Designing a nanobody against EthD

The target was the ethyl tert-butyl ether degradation protein EthD from Alphaproteobacteria.

Target sequence: MGLYTYVAFICPTPGREEEFDHWYDTVHMPDVARMPGVVSARRFHIERIKTKDWEPPAWRSMAIYELETDDPEITLAAIREASGTDIMPLSDAMTKDGMLTIVGRPTASIG

Starting nanobody, numbered sequentially along the chain: DVQLQASGGGSVQAGGSLRLSCVASQNLSEFMLVGWYRQVPGSQRERVALIFIDKPSYAGSVEGRFTISRDNAKNSIYLQMNNLKPEDSAVYYCRAMGRRDYWGQGTQVTVSS

Backbone model:
Amino acid sequence: MGLYTYVAFICPTPGREEEFDHWYDTVHMPDVARMPGVVSARRFHIERIKTKDWEPPAWRSMAIYELETDDPEITLAAIREASGTDIMPLSDAMTKDGMLTIVGRPTASIG
Amino acid sequence: DVQLQASGGGSVQAGGSLRLSCVASQNLSEFMLVGWYRQVPGSQRERVALIFIDKPSYAGSVEGRFTISRDNAKNSIYLQMNNLKPEDSAVYYCRAMGRRDYWGQGTQVTVSS
């Protein structure tokens, strides 16, 4: 059993940002949080992106999920299998173009 | 360690029915996402039906004909397959996903026209 952090950078459909926020916070994030291994979830409005020499996608939202699992690929597979089905319905207020997902294993902390 | 044993496959004529069973060696209640997949030789396994906790979901090709269920007290997952078609012929695999991800060994379903 180990601890992992799963981060998603997401682009709302332009012009539907309030719809995205409401749907993500009331429907999608709870659905993801119920997947095997997810122990907590938080969503952030991205205030600033800084890159050196490339143009990132227009990520406006970031979701962070803390995982407790023997293998985070199990959680990712469960999300993949459920996504777009009646178990985890998706909204047109979210685009998948430019979405970035990251899994990290915490190794150090302060505080 | 959990083992999944699938059974109930066989040969049937089109329009017929079969019921698949999958028995977990222990603690099926610890798996929030369980389901059935199928595979024809040379192809990837495809999702047939899932249950998340108590909510089922079906592939469009089987909706209305197949019913998935689970009985945690018996550590069992079932797939009732009605109005079978030749294109339903495949090896059917059960899967249980929780803290670990387990697959059964499969059971052959053959539907003749």

All structures and effects described here were predicted by computation and judged at the binding interface, not measured.

The first candidate changed the nanobody's Leu33 to Asn in CDR1 and was predicted to impair binding. Leucine had rested against Ala78 on a target helix, a nonpolar contact that a polar amide probably suits less well. No reliable binding arrangement emerged, so the starting design remained the reference.

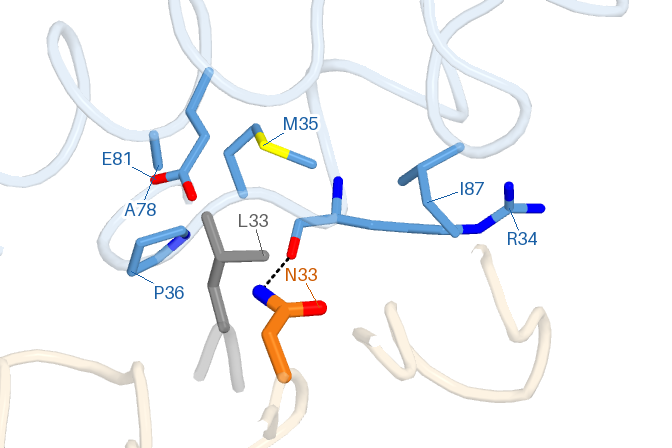
Leu33 to Asn near the target's Ala78 and Glu81, with the old side chain in gray, the new one in orange and target residues in blue. In every panel, a dashed line is a polar contact in that particular model; only those that persist from model to model count as bonds in the text.

Combining Leu33 to Ile with Met97 to Ile and Arg99 to Met in CDR3 was predicted to be tolerated. Ile33 still met the target's Ala78, but Ile97 gave up methionine's contacts with Ala77 and Ala78 and only grazed Ile74. Met99 stayed against the target's Met1 without arginine's salt bridge to Asp70. A new contact between the nanobody's Met32 and the target's Met35 may have offset these losses. The reference stayed the same.

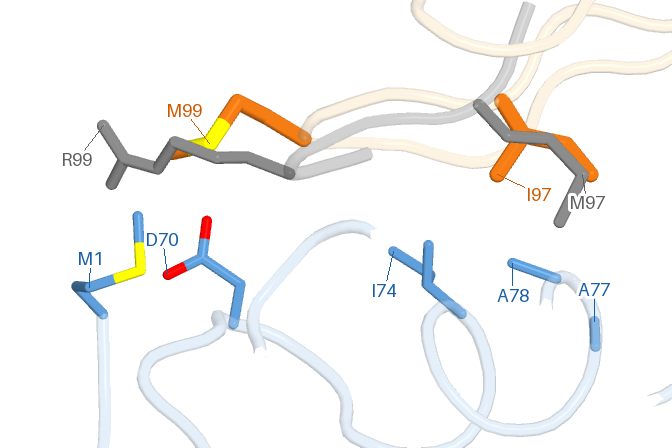
Arg99 to Met and Met97 to Ile beside the target's Met1, Asp70, Ile74, Ala77 and Ala78.

Leu33 to Glu, Ser57 to Gly in CDR2 and Arg99 to Val were together predicted to be damaging. The original residues had touched the target's Ala78, Ile87, and Met1 and Asp70, respectively. The candidate could not be placed on the target with confidence, and no single substitution could be blamed.

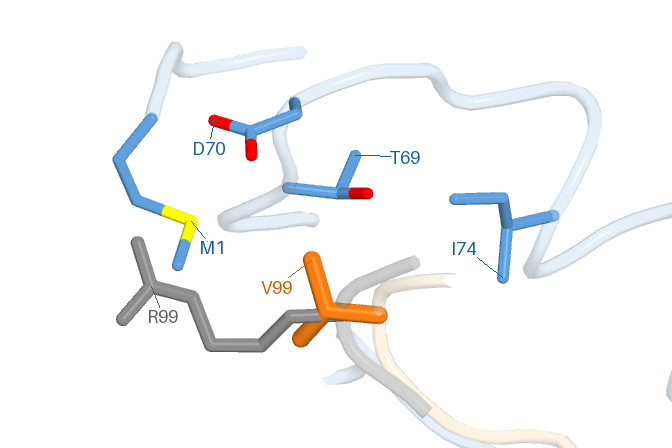
Arg99 to Val near the target's Met1 and Asp70.

Lys55 to Arg, in CDR2, was predicted to impair binding. Lysine had lain against the target's Asp86 and hydrogen-bonded to its backbone. Arginine preserved the positive charge, but the model settled on no dependable complex, leaving the cause unclear.

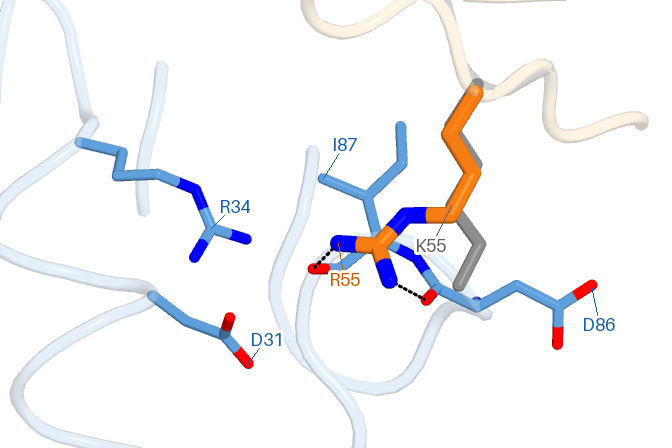
Lys55 to Arg near the target's Asp31, Arg34, Asp86 and Ile87.

Ser57 to Asp was predicted to be neutral and was not kept. Serine had touched only Ile87 in a target loop, whereas aspartate also reached Thr85 and hydrogen-bonded to the backbone of Asp86. Those gains may have been cancelled by the nearby negative charge of Asp86 and the loss of a salt bridge between the nanobody's Arg47 and the target's Glu81.

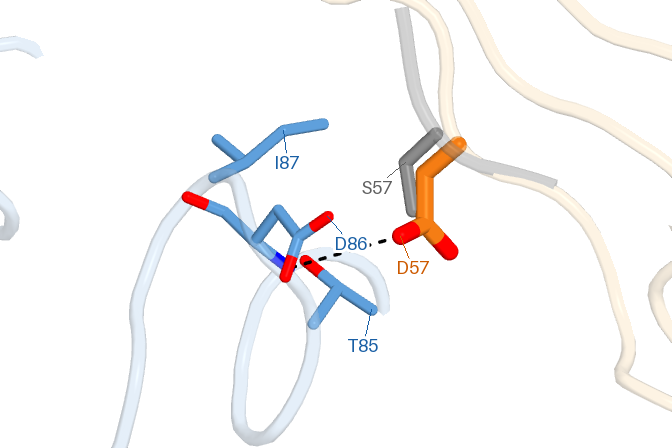
Ser57 to Asp beside the target's Thr85, Asp86 and Ile87.

The next candidate combined Ile53 to Glu, Pro56 to Thr and Ser57 to Asp, all in CDR2, and was predicted to improve binding greatly. Ile53 and Pro56 had made no lasting contact with the target. Glu53 now formed a salt bridge with the target's Arg34, Thr56 brushed Asp86, and Asp57 lay along Thr85, Asp86 and Ile87 with its backbone hydrogen bond. Meanwhile, the nanobody's Leu50 lost contact with Glu81, and its Lys55 came near the like-charged Arg34.

Since Asp57 alone had made little difference, the gain probably needed one or both of the other substitutions, with the new salt bridge a plausible contributor. All three were carried into the new reference.

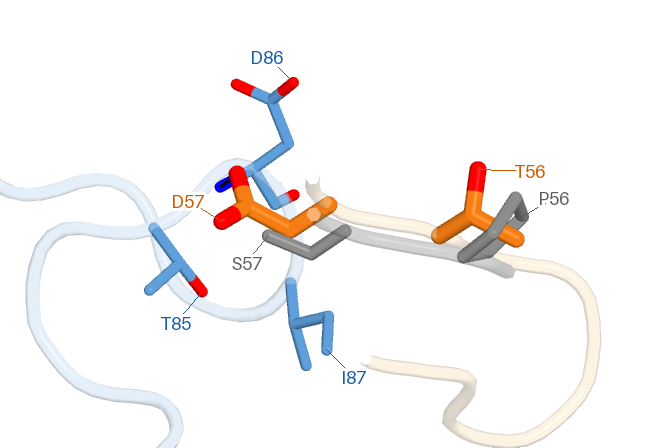
Ser57 to Asp and Pro56 to Thr beside the target's Thr85, Asp86 and Ile87.

In CDR3, Met97 to Asp, Gly98 to Leu and Asp101 to Phe were jointly predicted to be very damaging. Methionine had covered the target's Ala77 and Ala78, while Asp97 found no stable partner. Leu98 only skimmed Ile74, and Phe101 traded a faint contact with Ile74 for packing against Ala77. Putting a charge beside the two alanines may have been costly, though its effect was not isolated.

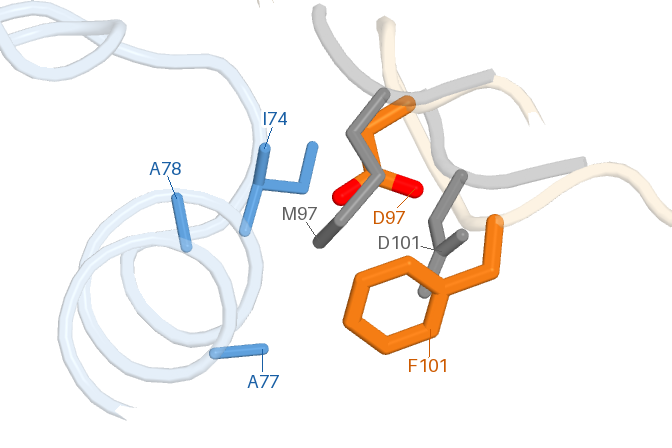
Met97 to Asp and Asp101 to Phe near the target's Ile74, Ala77 and Ala78.

Changing Leu50 to Asn in CDR2 was predicted to impair binding severely. Leucine had made a hydrophobic contact with the target's Ile87, which a small polar side chain would be unlikely to replace. The candidate gave no trustworthy bound structure to inspect.

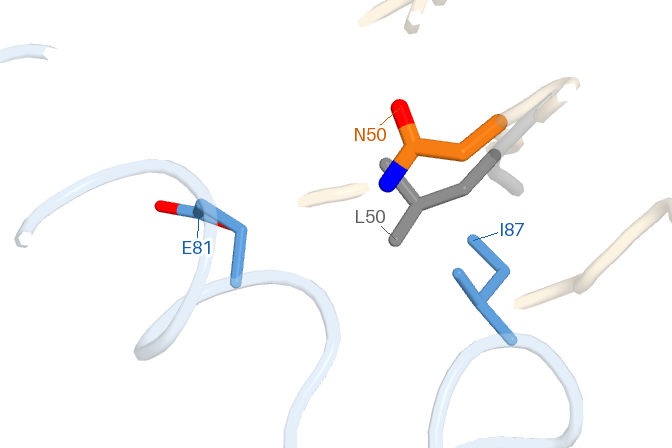
Leu50 to Asn near the target's Glu81 and Ile87.

On its own, Leu33 to Ile was predicted to be damaging. Both side chains touched the target's Ala78, but the nanobody's Asp57 no longer packed against Asp86. Branching closer to the backbone may have shifted the fit. Its earlier tolerance had come with other substitutions and a different reference.

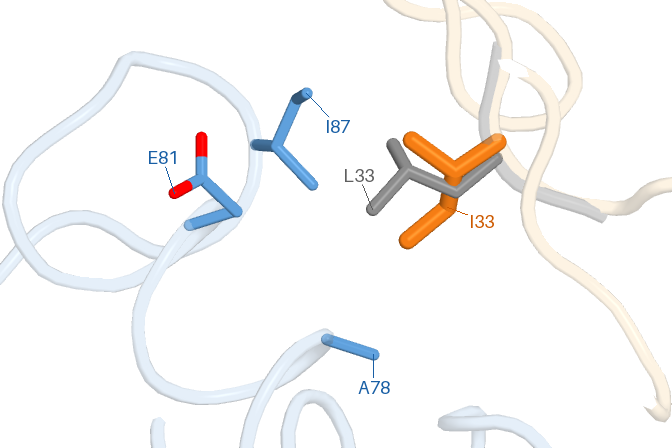
Leu33 to Ile near the target's Ala78, Glu81 and Ile87.

Lys55 to Arg, now made alongside Glu53, Thr56 and Asp57, was predicted to be advantageous. In this reference, lysine had rested on the target's Ile87, close to Arg34. Arginine retained both features and added a salt bridge to Asp31 and a hydrogen bond to the Ile87 backbone, probably thanks to its longer reach and broad guanidinium group. The nanobody's Arg100 also regained a salt bridge with the target's Asp70.

This candidate became the reference. The same substitution had fared poorly in the starting design, which suggests that it depended on the remodelled CDR2 around it.

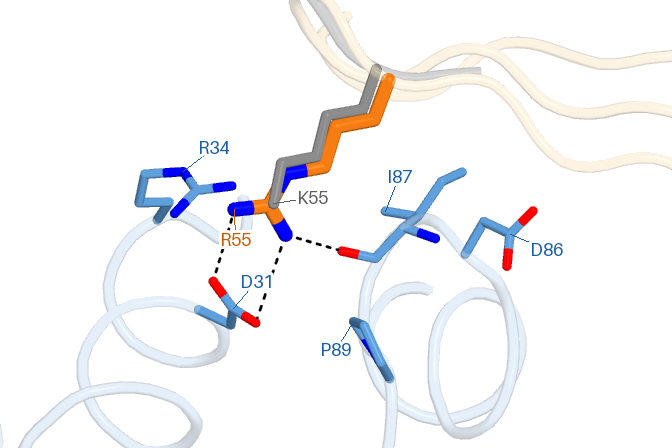
Lys55 to Arg among the target's Asp31, Arg34, Asp86, Ile87 and Pro89.

A large loss of binding was predicted for Gly98 to Ile. Both residues only grazed the target's Pro36 and Ile74. Elsewhere, the nanobody's Met97 gained contact with Glu81 and its Asp57 lost contact with Ile87. These changes hardly explained so large an effect, but CDR3 may need glycine's small size or backbone freedom.

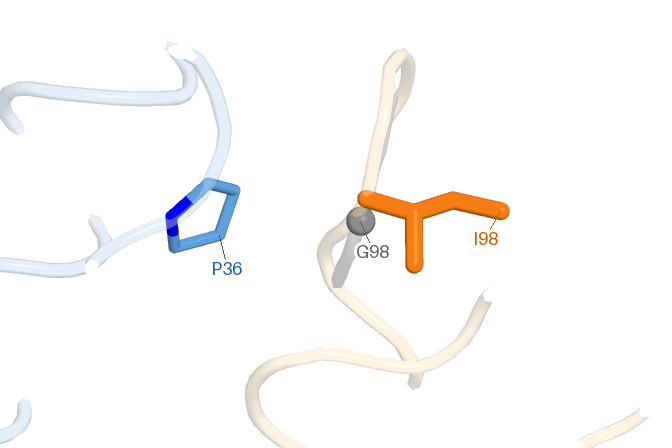
Gly98 to Ile near the target's Pro36.

Arg55 to Tyr was predicted to be highly damaging. The salt bridge to the target's Asp31 and the hydrogen bond to Ile87 disappeared, and the uncharged ring made only glancing contact with Arg34, Asp86 and Ile87. The nanobody's Leu33 and Asp57 lost packing too, suggesting a wider loosening of the interface.

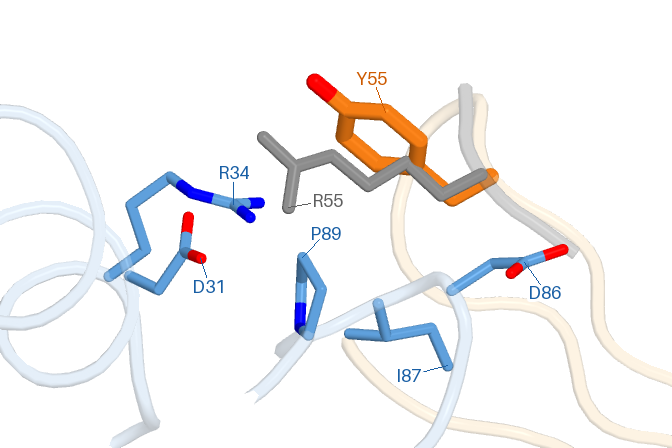
Arg55 to Tyr among the target's Asp31, Arg34, Asp86 and Ile87.

Shortening Glu53 to Asp was predicted to impair binding. The negative charge remained, but the salt bridge with the target's Arg34 dwindled to a faint touch. Aspartate, one carbon shorter, apparently lacked the reach.

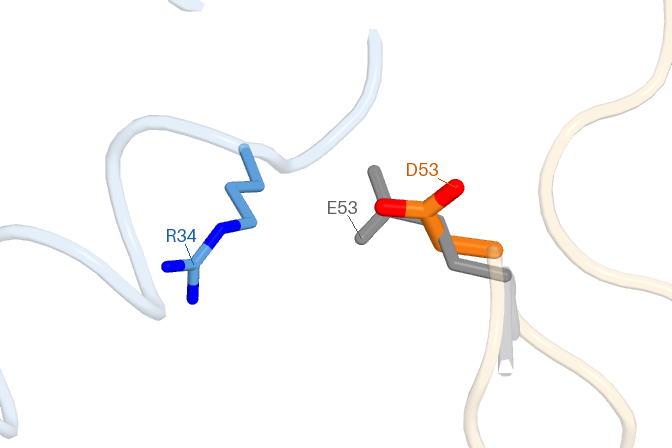
Glu53 to Asp beside the target's Arg34.

A candidate carrying Leu50 to Phe, Phe52 to Met and Glu53 to Gly was predicted to bind less well. Phe50 met the target's Glu81 instead of Ile87, Met52 preserved phenylalanine's contacts with Arg34, Met35 and Ile87, and Gly53 had no side chain to pair with Arg34. The nanobody's Arg99 also lost its salt bridge to Asp70. Any of these changes could have contributed.

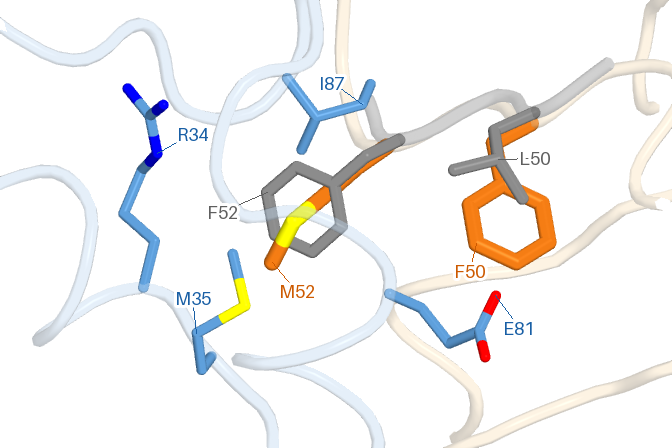
Phe52 to Met and Leu50 to Phe near the target's Arg34, Met35, Glu81 and Ile87.

For Asp57 to Thr, the predicted effect was damaging. Threonine still touched the target's Thr85 and Ile87 but lost the packing and backbone hydrogen bond at Asp86, while the nanobody's Arg99 came away from Met1. In this setting, aspartate's contacts seemed to outweigh the cost of sitting near another acid.

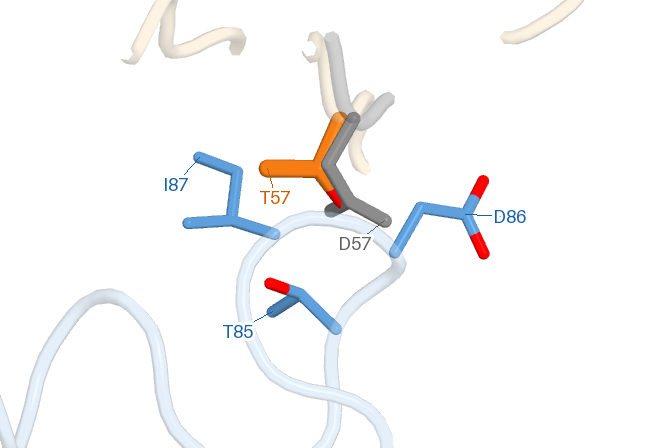
Asp57 to Thr beside the target's Thr85, Asp86 and Ile87.

Leu50 to Ile was predicted to impair binding. Contact with the target's Ile87 survived, and the nanobody's Phe52 gained one with Pro36. However, Leu33 left the target's Ala78 and Arg100 lost its salt bridge to Asp70. Shape therefore appeared to matter at position 50, as well as hydrophobicity.

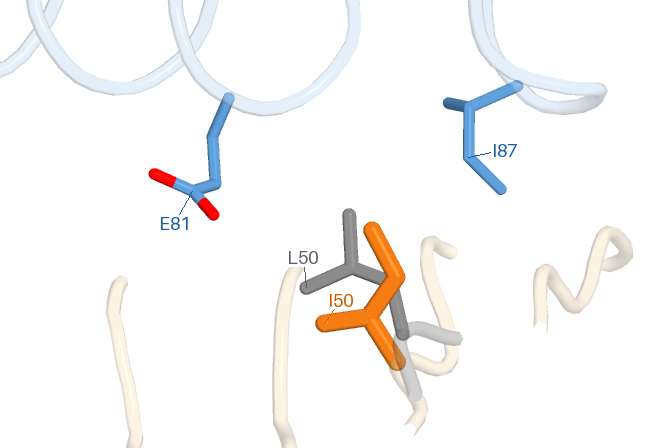
Leu50 to Ile near the target's Glu81 and Ile87.

Reversing a charge with Glu53 to Arg was predicted to be severely damaging. The salt bridge with the target's Arg34 gave way to two neighbouring positive charges, which probably repelled each other. The nanobody's Asp54 paired with Arg34 instead, but the Leu33 contact with Ala78 and the Arg100 bridge to Asp70 were both lost.

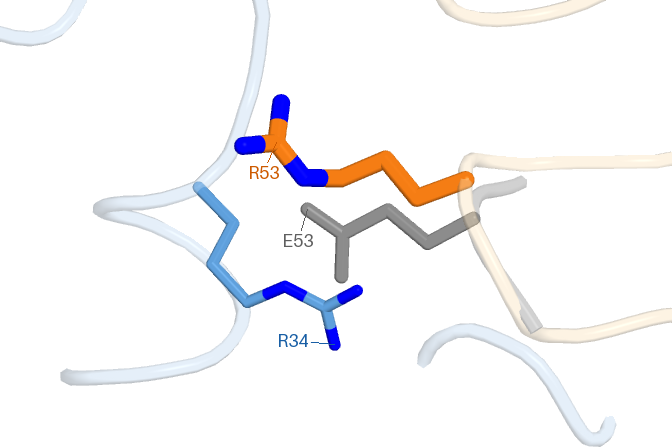
Glu53 to Arg beside the target's Arg34.

Arg100 to Phe, in CDR3, was predicted to improve binding, and this candidate became the reference. Arginine's salt bridge with the target's Asp70 was replaced by only light contact with Asp70 and Ile74, so the contacts did not explain the gain. The bridge may have been dispensable because the neighbouring Arg99 already paired with Asp70.

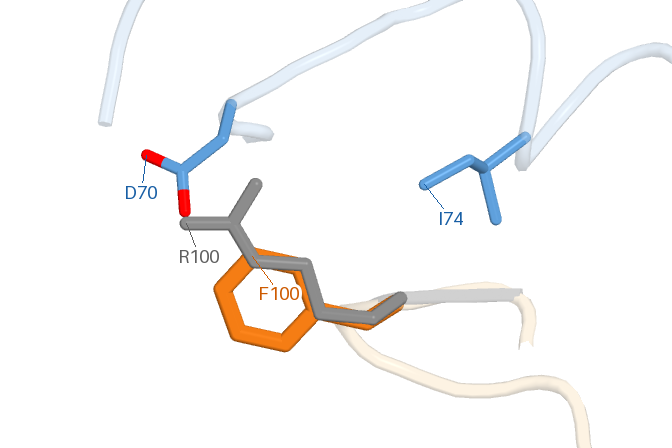
Arg100 to Phe near the target's Asp70 and Ile74.

Glu53 to Leu was predicted to impair binding. Leucine lay against the target's Arg34 but could not pair with its charge. The nanobody's Asp54 again took over the salt bridge, and its Asp101 lost contact with Ile74. Nonpolar packing and a substitute bridge apparently did not make up for the glutamate.

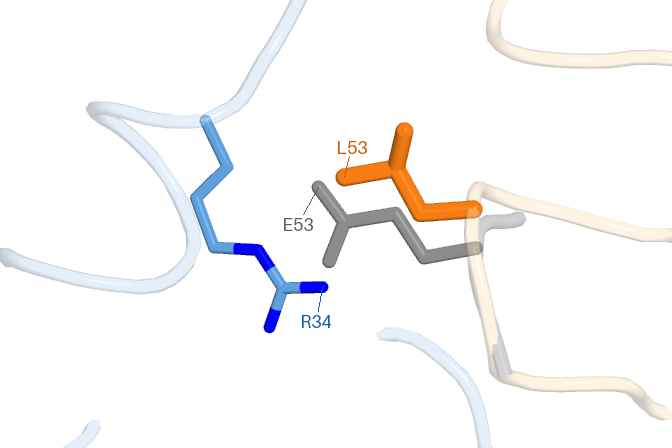
Glu53 to Leu beside the target's Arg34.

The best design carried Ile53 to Glu, Lys55 to Arg, Pro56 to Thr, Ser57 to Asp and Arg100 to Phe. It was predicted to bind far better than the starting nanobody, with a confidently modelled interface.

Final sequence: DVQLQASGGGSVQAGGSLRLSCVASQNLSEFMLVGWYRQVPGSQRERVALIFEDRTDYAGSVEGRFTISRDNAKNSIYLQMNNLKPEDSAVYYCRAMGRFDYWGQGTQVTVSS

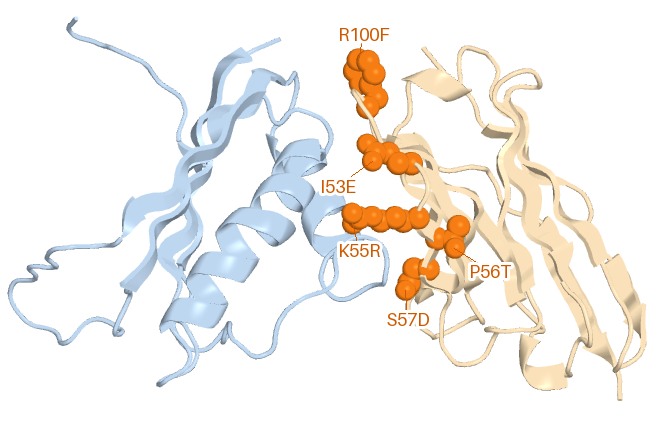
The final complex, with the target in pale blue, the nanobody in pale orange and the side chains that differ from the start as orange spheres.

Against EthD, the predictions favor a CDR2 that matches both charge and reach: Glu53 for the target's Arg34, Arg55 for Asp31 and the Ile87 backbone, and Asp57 for the Asp86 backbone. The advantages of Arg55 and Asp57 appeared only once neighbouring residues had changed. Nonpolar contacts surround these, with Leu50 and Phe52 on the target's Ile87, Leu33 on Ala78, and Met97 on Ala77 and Ala78. The nanobody's Tyr37, Arg47 and Arg95 engaged the target's Glu81 and its Met32 met Pro36, though none was varied. In CDR3, the predictions favor phenylalanine over arginine at position 100, with Arg99 left to pair with Asp70.

They disfavor polar residues or even isoleucine in place of Leu33 and Leu50, bulk at Gly98, tyrosine at position 55, and a shorter, uncharged or, above all, positive side chain in place of Glu53.